The site on this Streptococcus SRPBCC family protein posed a mixed chemical problem: a binder had to accommodate a cluster of negatively charged glutamates beside a tryptophan and a stretch of largely polar strand surface.

Target sequence: MKTYTDKLVVNMKAEVAWEALKMMDKWLPNLSTNQAIHFEGGEDFFYEGRKYDIVTKEGIKMSCEISEVNEEAFWIEIHARHSLLHSILNCQVIPLTSSSCQLVRTQSYPGFVGFLFNLFFKRREAGETSEYLEVWKNYAQNQFQTL

Starting nanobody (VHH): QVQLVESGGGLVQAGGSLRLSCAASGRTFKINKYGWYRQAPGKQRELVAAINRSDRPTYGDFVKGRFTISRGNAKNTVYLQMNSLSVEDTAVYYCAARILVFSEEYYGVPERIGYWGQGTQVTVSS

The predicted pose of the binder on its target:
């Protein structure tokens, strides 16, 4: 199974980065690969079992679900699907010091369809991994520096 | 290192109700999610309901509001309230628990360790 992992050390408490991750609905549309996010309203975005759609700039709808959460480990897993393509996204915040942490993102593409996708799109996926971390960091900084 | 013991199964008439219980022992503080699964003869084991550390439930599509998963006050006992039972609900019901193991070698991708109970038979007669 091919994976794309990146990590970014940031000067903020792990709890701050974690709260920003839980607000991903606010910053996911800011990724250069994304056009829109859609989800059913009526409650806060973040919970285990949350379903949402990402529409890419190409117009592809990825059906996503936050499948598992561990608040103590600052960790989530998200499954996304389009047709036969299945991707697994894992994010974690790892505390380093009382005022710094490491953001980690791993994207995985299981199965034969995922293998073929990786052969043709690996440069795009590597770029998206790095951008995800930067947008997440920037949101955390902007949101909590104004509070 | 986790043991799960189901109880409350049995024979019930269609339209009736049963309450299944699952008692967890051992290193239960590490459990990330509990679940109820079922397996009918000749079929694959399928998710009935799951409940996470925040007590948020999820259900298999076939449940259609008839079943409710919950946890007891001590959080190491899990219940499945099954209402409006039909013959199609006849199966062995299993309690399951999942532990996540994080290591530096697998950034953001933990090892999943699953534990299963022995199962309890639920039989719905018409």
């Amino acid at each position: 199974m091919k994976t794309y992992t990146d990590k970014l050390v940031v000067n903020m408490k792990a709890e701050v980065a974690w709260e920003a991750l839980k607000m991903m609905d606010k910053w996911l549309p800011n990724l250069s690969t994304n056009q829109a996010i859609h989800f059913e309203g009526g409650e806060d975005f973040f919970y285990e079992g949350r379903k949402y759609d990402i529409v890419t700039k190409e117009g592809i709808k990825m059906s996503c679900e936050i499948s598992e959460v561990n608040e103590e480990a600052f960790w989530i897993e998200i499954h996304a699907r389009h047709s036969l393509l299945h991707s697994i996204l894992n994010c974690q915040v790892i505390p380093l010091t009382s005022s710094s942490c490491q953001l980690v993102r791993t994207q995985s593409y299981p199965g034969f369809v995922g293998f073929l996708f990786n052969l043709f799109f690996k440069r795009r996926e590597a770029g998206e991994t790095s951008e995800y971390l930067e947008v997440w960091k920037n949101y955390a900084q902007n949101q909590f520096q104004t509070l | 290192q986790v043991q799960l013991v189901e109880s409350g199964g049995g024979l019930v008439q269609a339209g009736g109700s049963l309450r299944l219980s699952c008692a967890a022992s051992g290193r239960t503080f590490k459990i990330n999610k509990y679940g109820w699964y079922r397996q009918a003869p000749g079929k694959q084991r399928e998710l009935v309901a799951a409940i996470n550390r925040s007590d948020r439930p999820t259900y298999g599509d076939f449940v259609k509001g008839r079943f409710t998963i919950s946890r007891g006050n001590a959080k190491n006992t899990v219940y499945l309230q099954m209402n409006s039972l039909s013959v199609e609900d006849t199966a062995v019901y299993y309690c399951a628990a999942r532990i996540l193991v994080f290591s530096e070698e697998y950034y953001g991708v933990p090892e999943r360790i699953g534990y299963w109970g022995q199962g309890t038979q639920v039989t719905v007669s018409s």

All structures were computed, and each outcome reflects how a predictive model rated the variant's interface, not a measurement. Residues are numbered sequentially along each chain, not by an antibody scheme. All mutations were in the binder, and the starting nanobody served as the initial working design.

The first mutant, K33H+G108L, changed a CDR1 lysine that formed a salt bridge with target E48 and a CDR3 glycine whose backbone hydrogen-bonded to target W75, N90 and Q92. It ranked far lower. No reliable complex emerged, perhaps because the mostly neutral histidine lost the charge pairing or leucine crowded the strands.

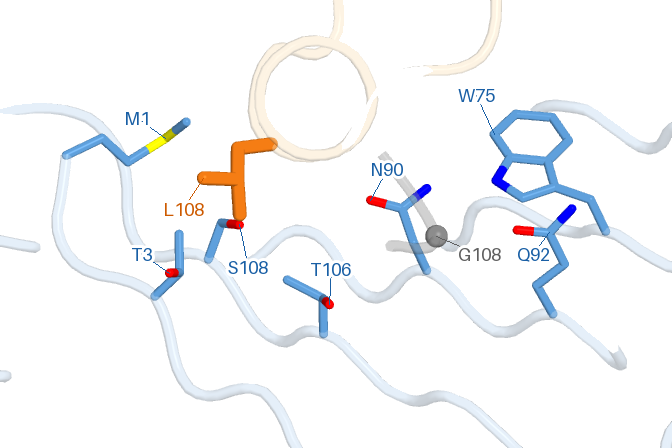
G108L overlaid on the earlier pose, with the old residue gray, the new one orange, and target residues including W75, N90 and Q92 blue. Here and below, any dashes link polar atoms that lie close in one sampled model; the text follows the consensus of the predictions, so the two can differ.

N52H+R56M+Y107W altered CDR2, where N52 lay against target E48 and R56 paired with target E43, and CDR3, where Y107 touched target I94 and V104. The predicted effect was strongly negative. The binder could not be placed with confidence; lost charge and added bulk were both plausible causes.

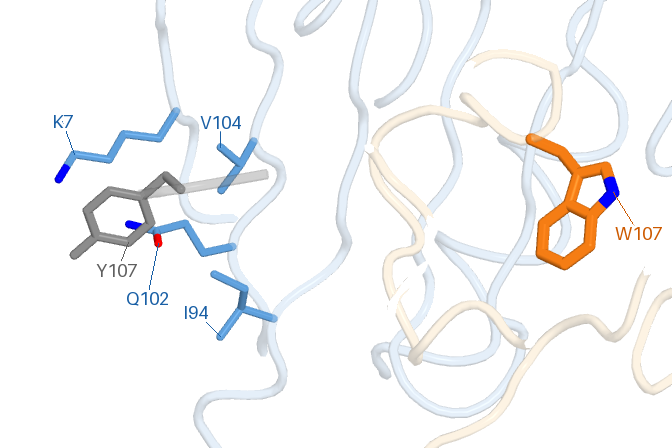
Y107W overlaid on the earlier pose near target K7, I94 and V104.

L100F+F102N replaced CDR3 residues that both rested on target W75, with F102 also reaching target A73 and Q92. This mutant ranked much lower and had no dependable pose. Asparagine may have covered the tryptophan poorly, although the larger ring at position 100 could also have interfered.

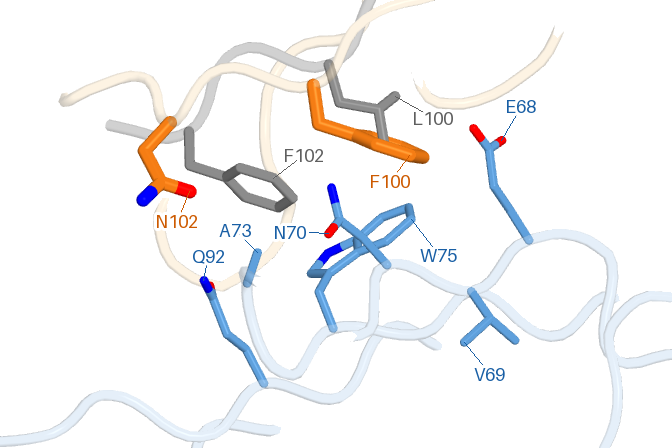
L100F+F102N beside target E68, A73, W75 and Q92.

R53I exchanged the CDR2 arginine that formed a salt bridge with target E72. The predicted effect was about neutral, and the mutation was not kept. Isoleucine only grazed E72, and binder R56 lost its bridge to target E43 while gaining a hydrogen bond to the target E48 backbone. Neither bridge appeared essential in this setting.

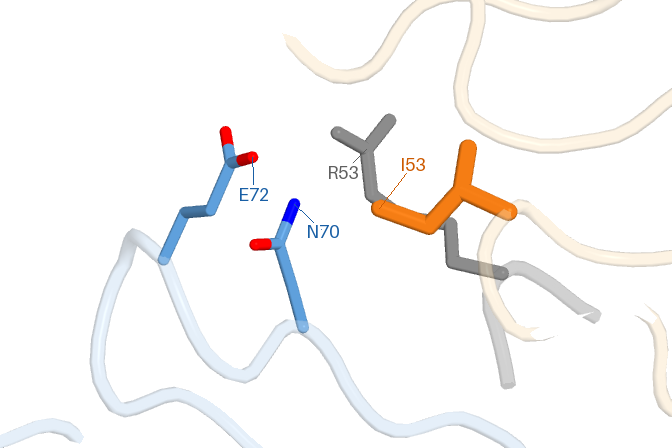
R53I near target N70 and E72.

L100Y+V109T changed the leucine lying on target E68 and W75 and the valine against target N90 and T106. The mutant ranked lower. Y100 hydrogen-bonded to target E68, but binder N32 lost its own bond there, and T109 made only glancing contact. Competition for the glutamate or poorer nonpolar packing could have been responsible.

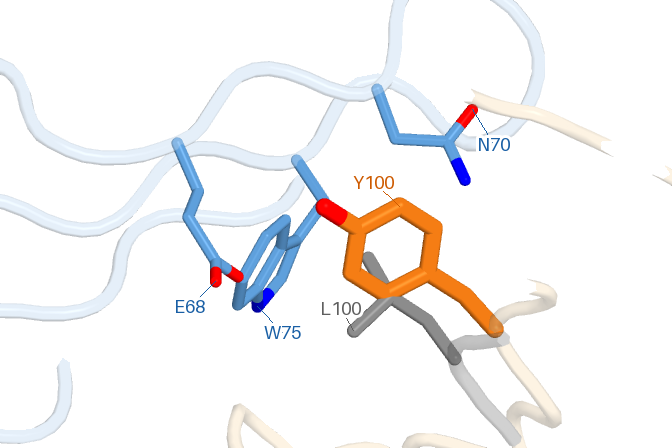
L100Y beside target E68, N70 and W75.

Y107N+V109I replaced the tyrosine on target I94 and V104 and enlarged the valine on target N90 and T106. The predicted effect was positive, and this became the working design. The N107 backbone hydrogen-bonded to target T106, which I109 also touched. Binder Y106 took over the contact with target I94 and binder E105 bonded to target K7, while binder G108 lost its bonds to target N90 and Q92. The loop seemed to have settled differently on the strands, though neither mutation could be credited alone.

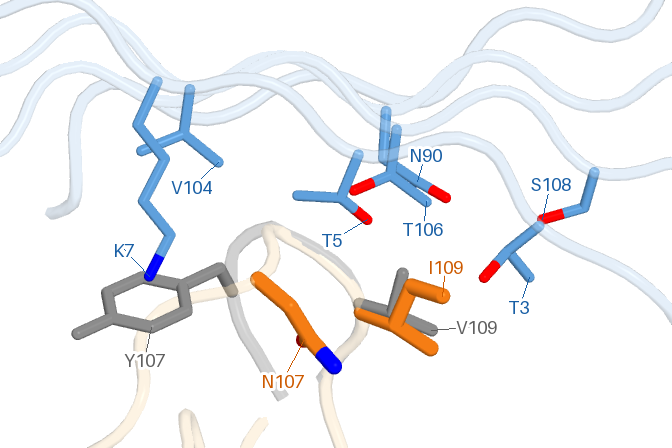
Y107N+V109I near target N90, V104 and T106.

K33H+F102I altered the lysine paired with target E48 and the ring on target A73, W75 and Q92. It ranked far lower, with no trustworthy placement. K33H had now appeared in two such mutants, which suggested a need for the charge, but the loss of the ring confounded that reading.

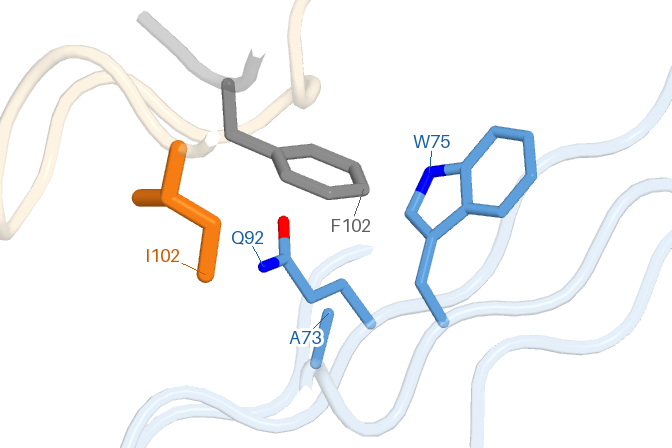
F102I beside target A73, W75 and Q92.

R112K shortened the CDR3 side chain that bridged target E68 and E77. It ranked higher and was carried forward. Lysine kept both salt bridges, and binder K33 gained contact with target E68. The smaller charged group probably fitted better between the glutamates.

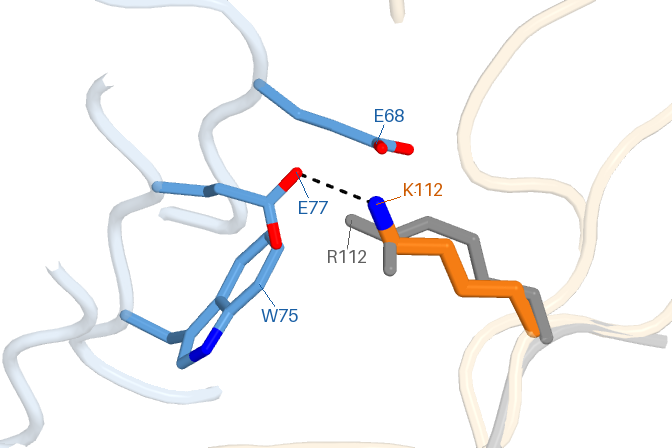
R112K with target E68, W75 and E77.

In R98P+I109S, the original arginine had paired with target E68 and the isoleucine had rested on target T106. A large negative effect was predicted, and the pose was unresolved. Proline removed a charge and may have distorted the base of CDR3, while serine offered little nonpolar surface.

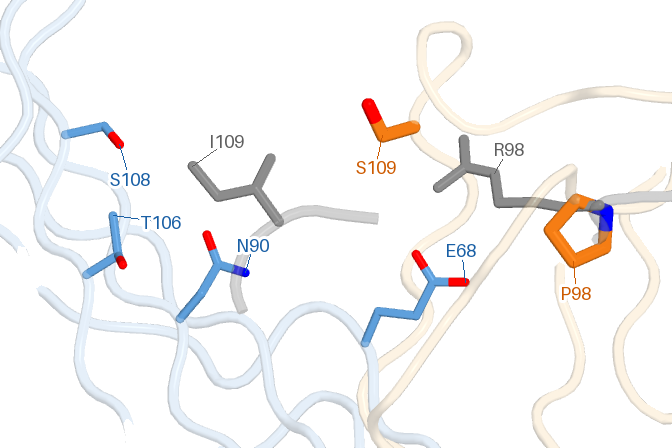
R98P+I109S overlaid on the earlier pose near target E68, N90 and T106.

K33Y+L100H+N107F put rings in place of residues contacting target E48, W75 and T106, respectively. The mutant ranked far below the working design. Without a reliable pose the cause remained open, though a lost salt bridge and crowding were candidates.

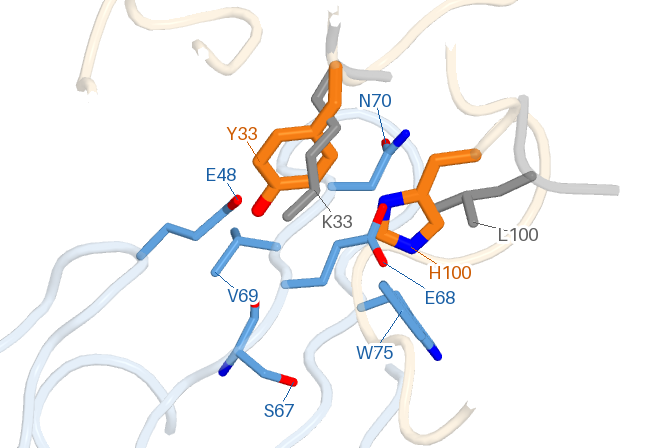
K33Y+L100H overlaid on the earlier pose near target E48, E68 and W75.

P110G removed the CDR3 proline ring that sat against target W75. The predicted effect was strongly negative, and no convincing complex was found. This single mutation pointed directly to the proline, which likely both covered the tryptophan and stiffened the loop.

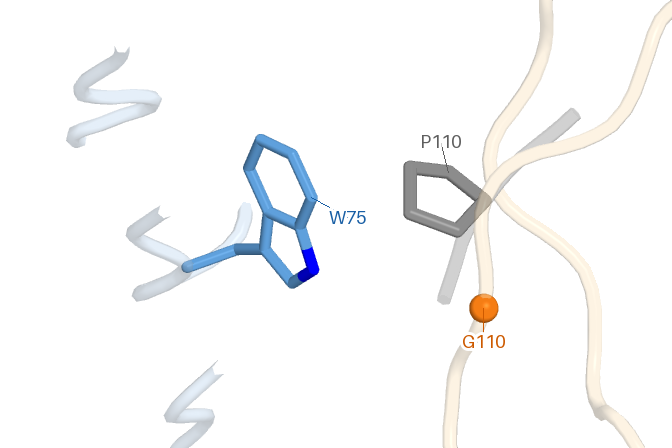
P110G beside target W75.

E105G removed the side chain of a CDR3 residue whose backbone hydrogen-bonded to target K7. The ranking was essentially unchanged, and the working design kept E105. Glycine made the same bond, suggesting that the side chain contributed little.

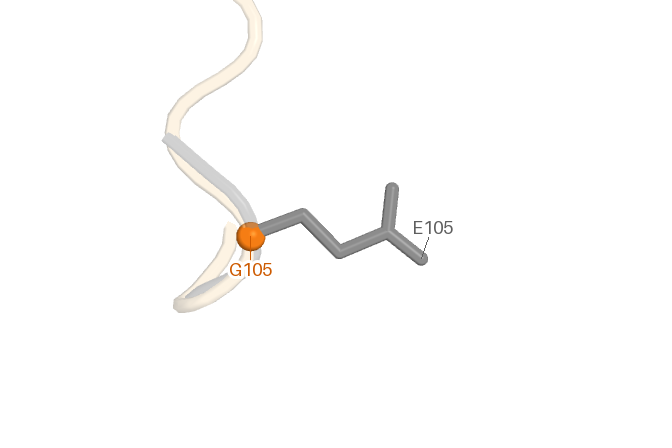
E105G, with no target residue close enough to be drawn.

N32R+G108V+K112R changed an asparagine hydrogen-bonded to target E68, V69 and N70, the glycine bonded to target W75, and the lysine bridging target E68 and E77. It ranked much lower. R32 reached target E72 but gave up the hydrogen bonds to E68 and N70, V108 lay against target N90, V104 and T106, and R112 kept the bridges. The new contacts apparently did not offset the lost bonds, a possible loop shift or the return to arginine.

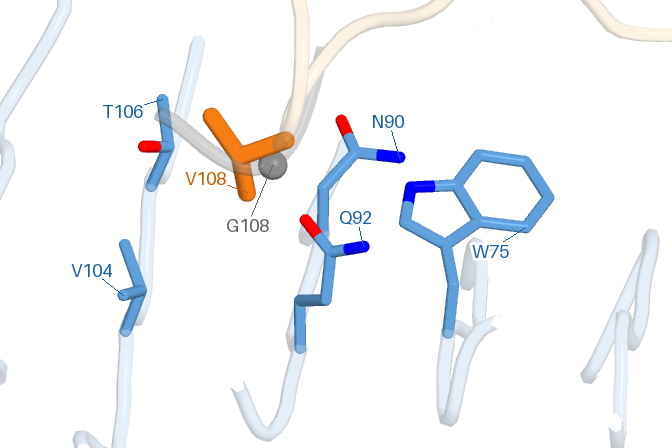
G108V among target W75, N90, Q92, V104 and T106.

F29D+E111K+G114D changed one CDR1 and two CDR3 residues, none in consistent contact with the target. The mutant ranked higher and became the working design. The new residues also made no lasting contact, but binder F102 reached target N70 and binder N107 engaged target T5 and K7, while binder E105 and Y106 lost their holds on target K7 and I94. An indirect effect on loop shape was possible, but the contacts did not establish a cause.

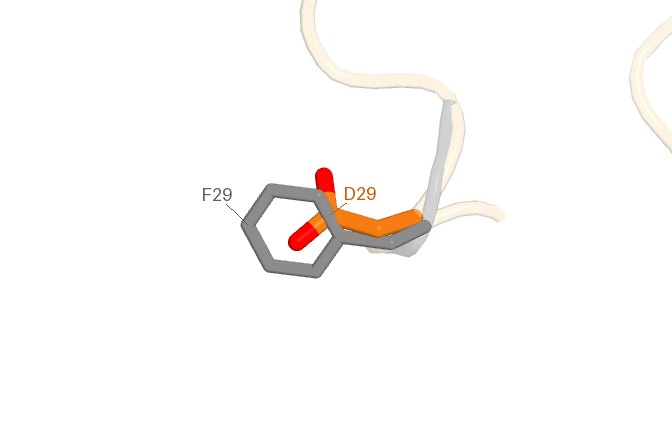
F29D, with no target residue near enough to be shown.

R56N+F102R+K112H replaced the partners of target E43, E68 and E77, along with the ring on target W75. The predicted effect was large and negative, leaving the placement uncertain. Weaker charge pairing, or a charged group where an aromatic ring had packed, could explain it.

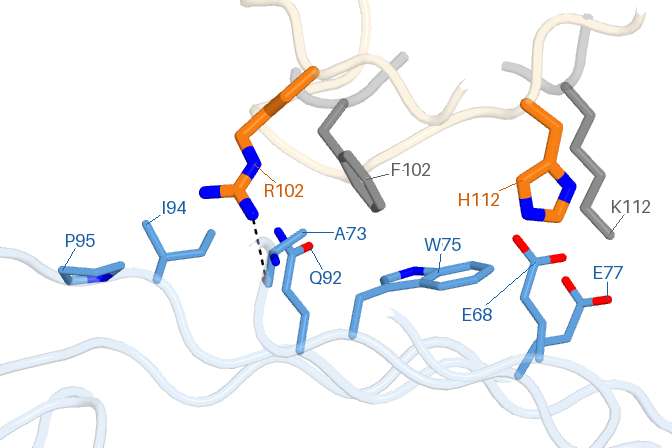
F102R+K112H near target E68, A73, W75 and E77.

N107Y+K112R+D114G restored three starting residues: N107 had contacted target T5, K7 and T106, K112 had bridged target E68 and E77, and D114 had no regular partner. It ranked far lower. Y107 still touched target K7 but lost the hydrogen bond, and R112 kept its bridges while binder K33 lost contact with target E68. These modest changes fitted the earlier preferences but did not fully explain so large a drop.

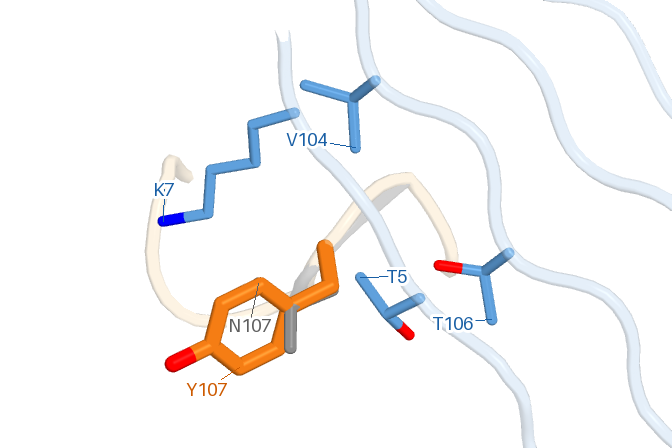
N107Y near target T5, K7, V104 and T106.

R56E+R98G+E104S changed the arginines paired with target E43 and E68, plus a glutamate that only brushed target K7. The predicted effect was strongly negative, and no reliable pose resulted. E56 was probably repelled by the acidic surface, and G98 could no longer pair with it.

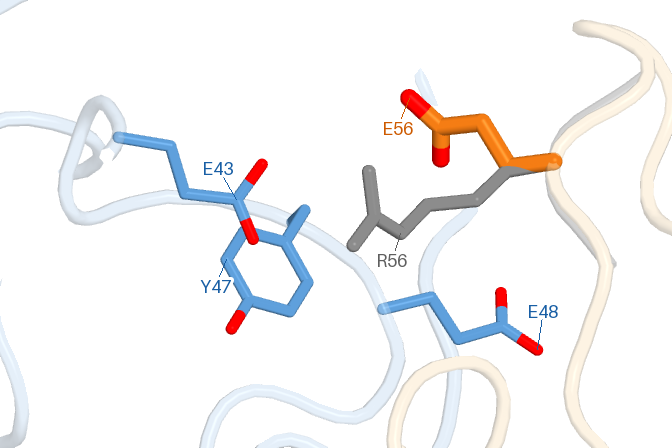
R56E overlaid on the earlier pose near target E43, Y47 and E48.

The best design overall carried F29D+Y107N+V109I+E111K+R112K+G114D. It ranked far higher than the start, and its interface was predicted with confidence.

Final sequence: QVQLVESGGGLVQAGGSLRLSCAASGRTDKINKYGWYRQAPGKQRELVAAINRSDRPTYGDFVKGRFTISRGNAKNTVYLQMNSLSVEDTAVYYCAARILVFSEEYNGIPKKIDYWGQGTQVTVSS

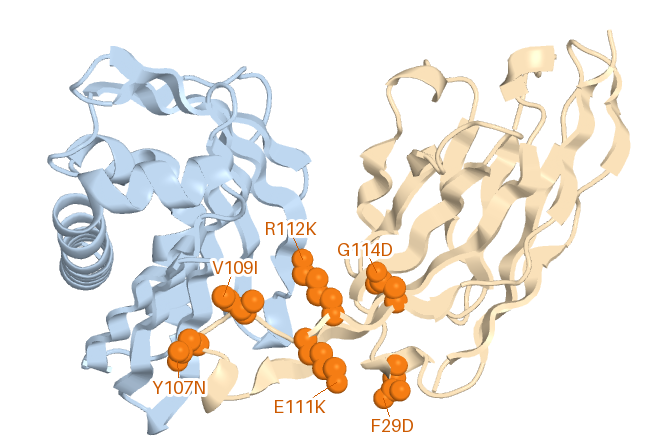
The final complex, with the target pale blue, the binder pale orange and side chains that differ from the start as orange spheres.

The predictions favored a binder that met the glutamates with positive charge: K33 against target E48, R98 against target E68, and lysine rather than arginine at 112 between target E68 and E77, with binder N32 adding hydrogen bonds nearby. The bridges from binder R53 and R56 seemed more dispensable, although every mutant that included a change at R56 ranked far lower. Around target W75, the predictions favored nonpolar cover from binder L100, F102 and P110, with the clearest evidence for the proline. Along the strands, they favored a hydrogen-bonding asparagine at binder position 107, glycine at 108 and isoleucine at 109. They disfavored replacing the proline with glycine and, on the evidence of combined mutations only, removing the central positive charges, making the packing residues polar or enlarging position 108.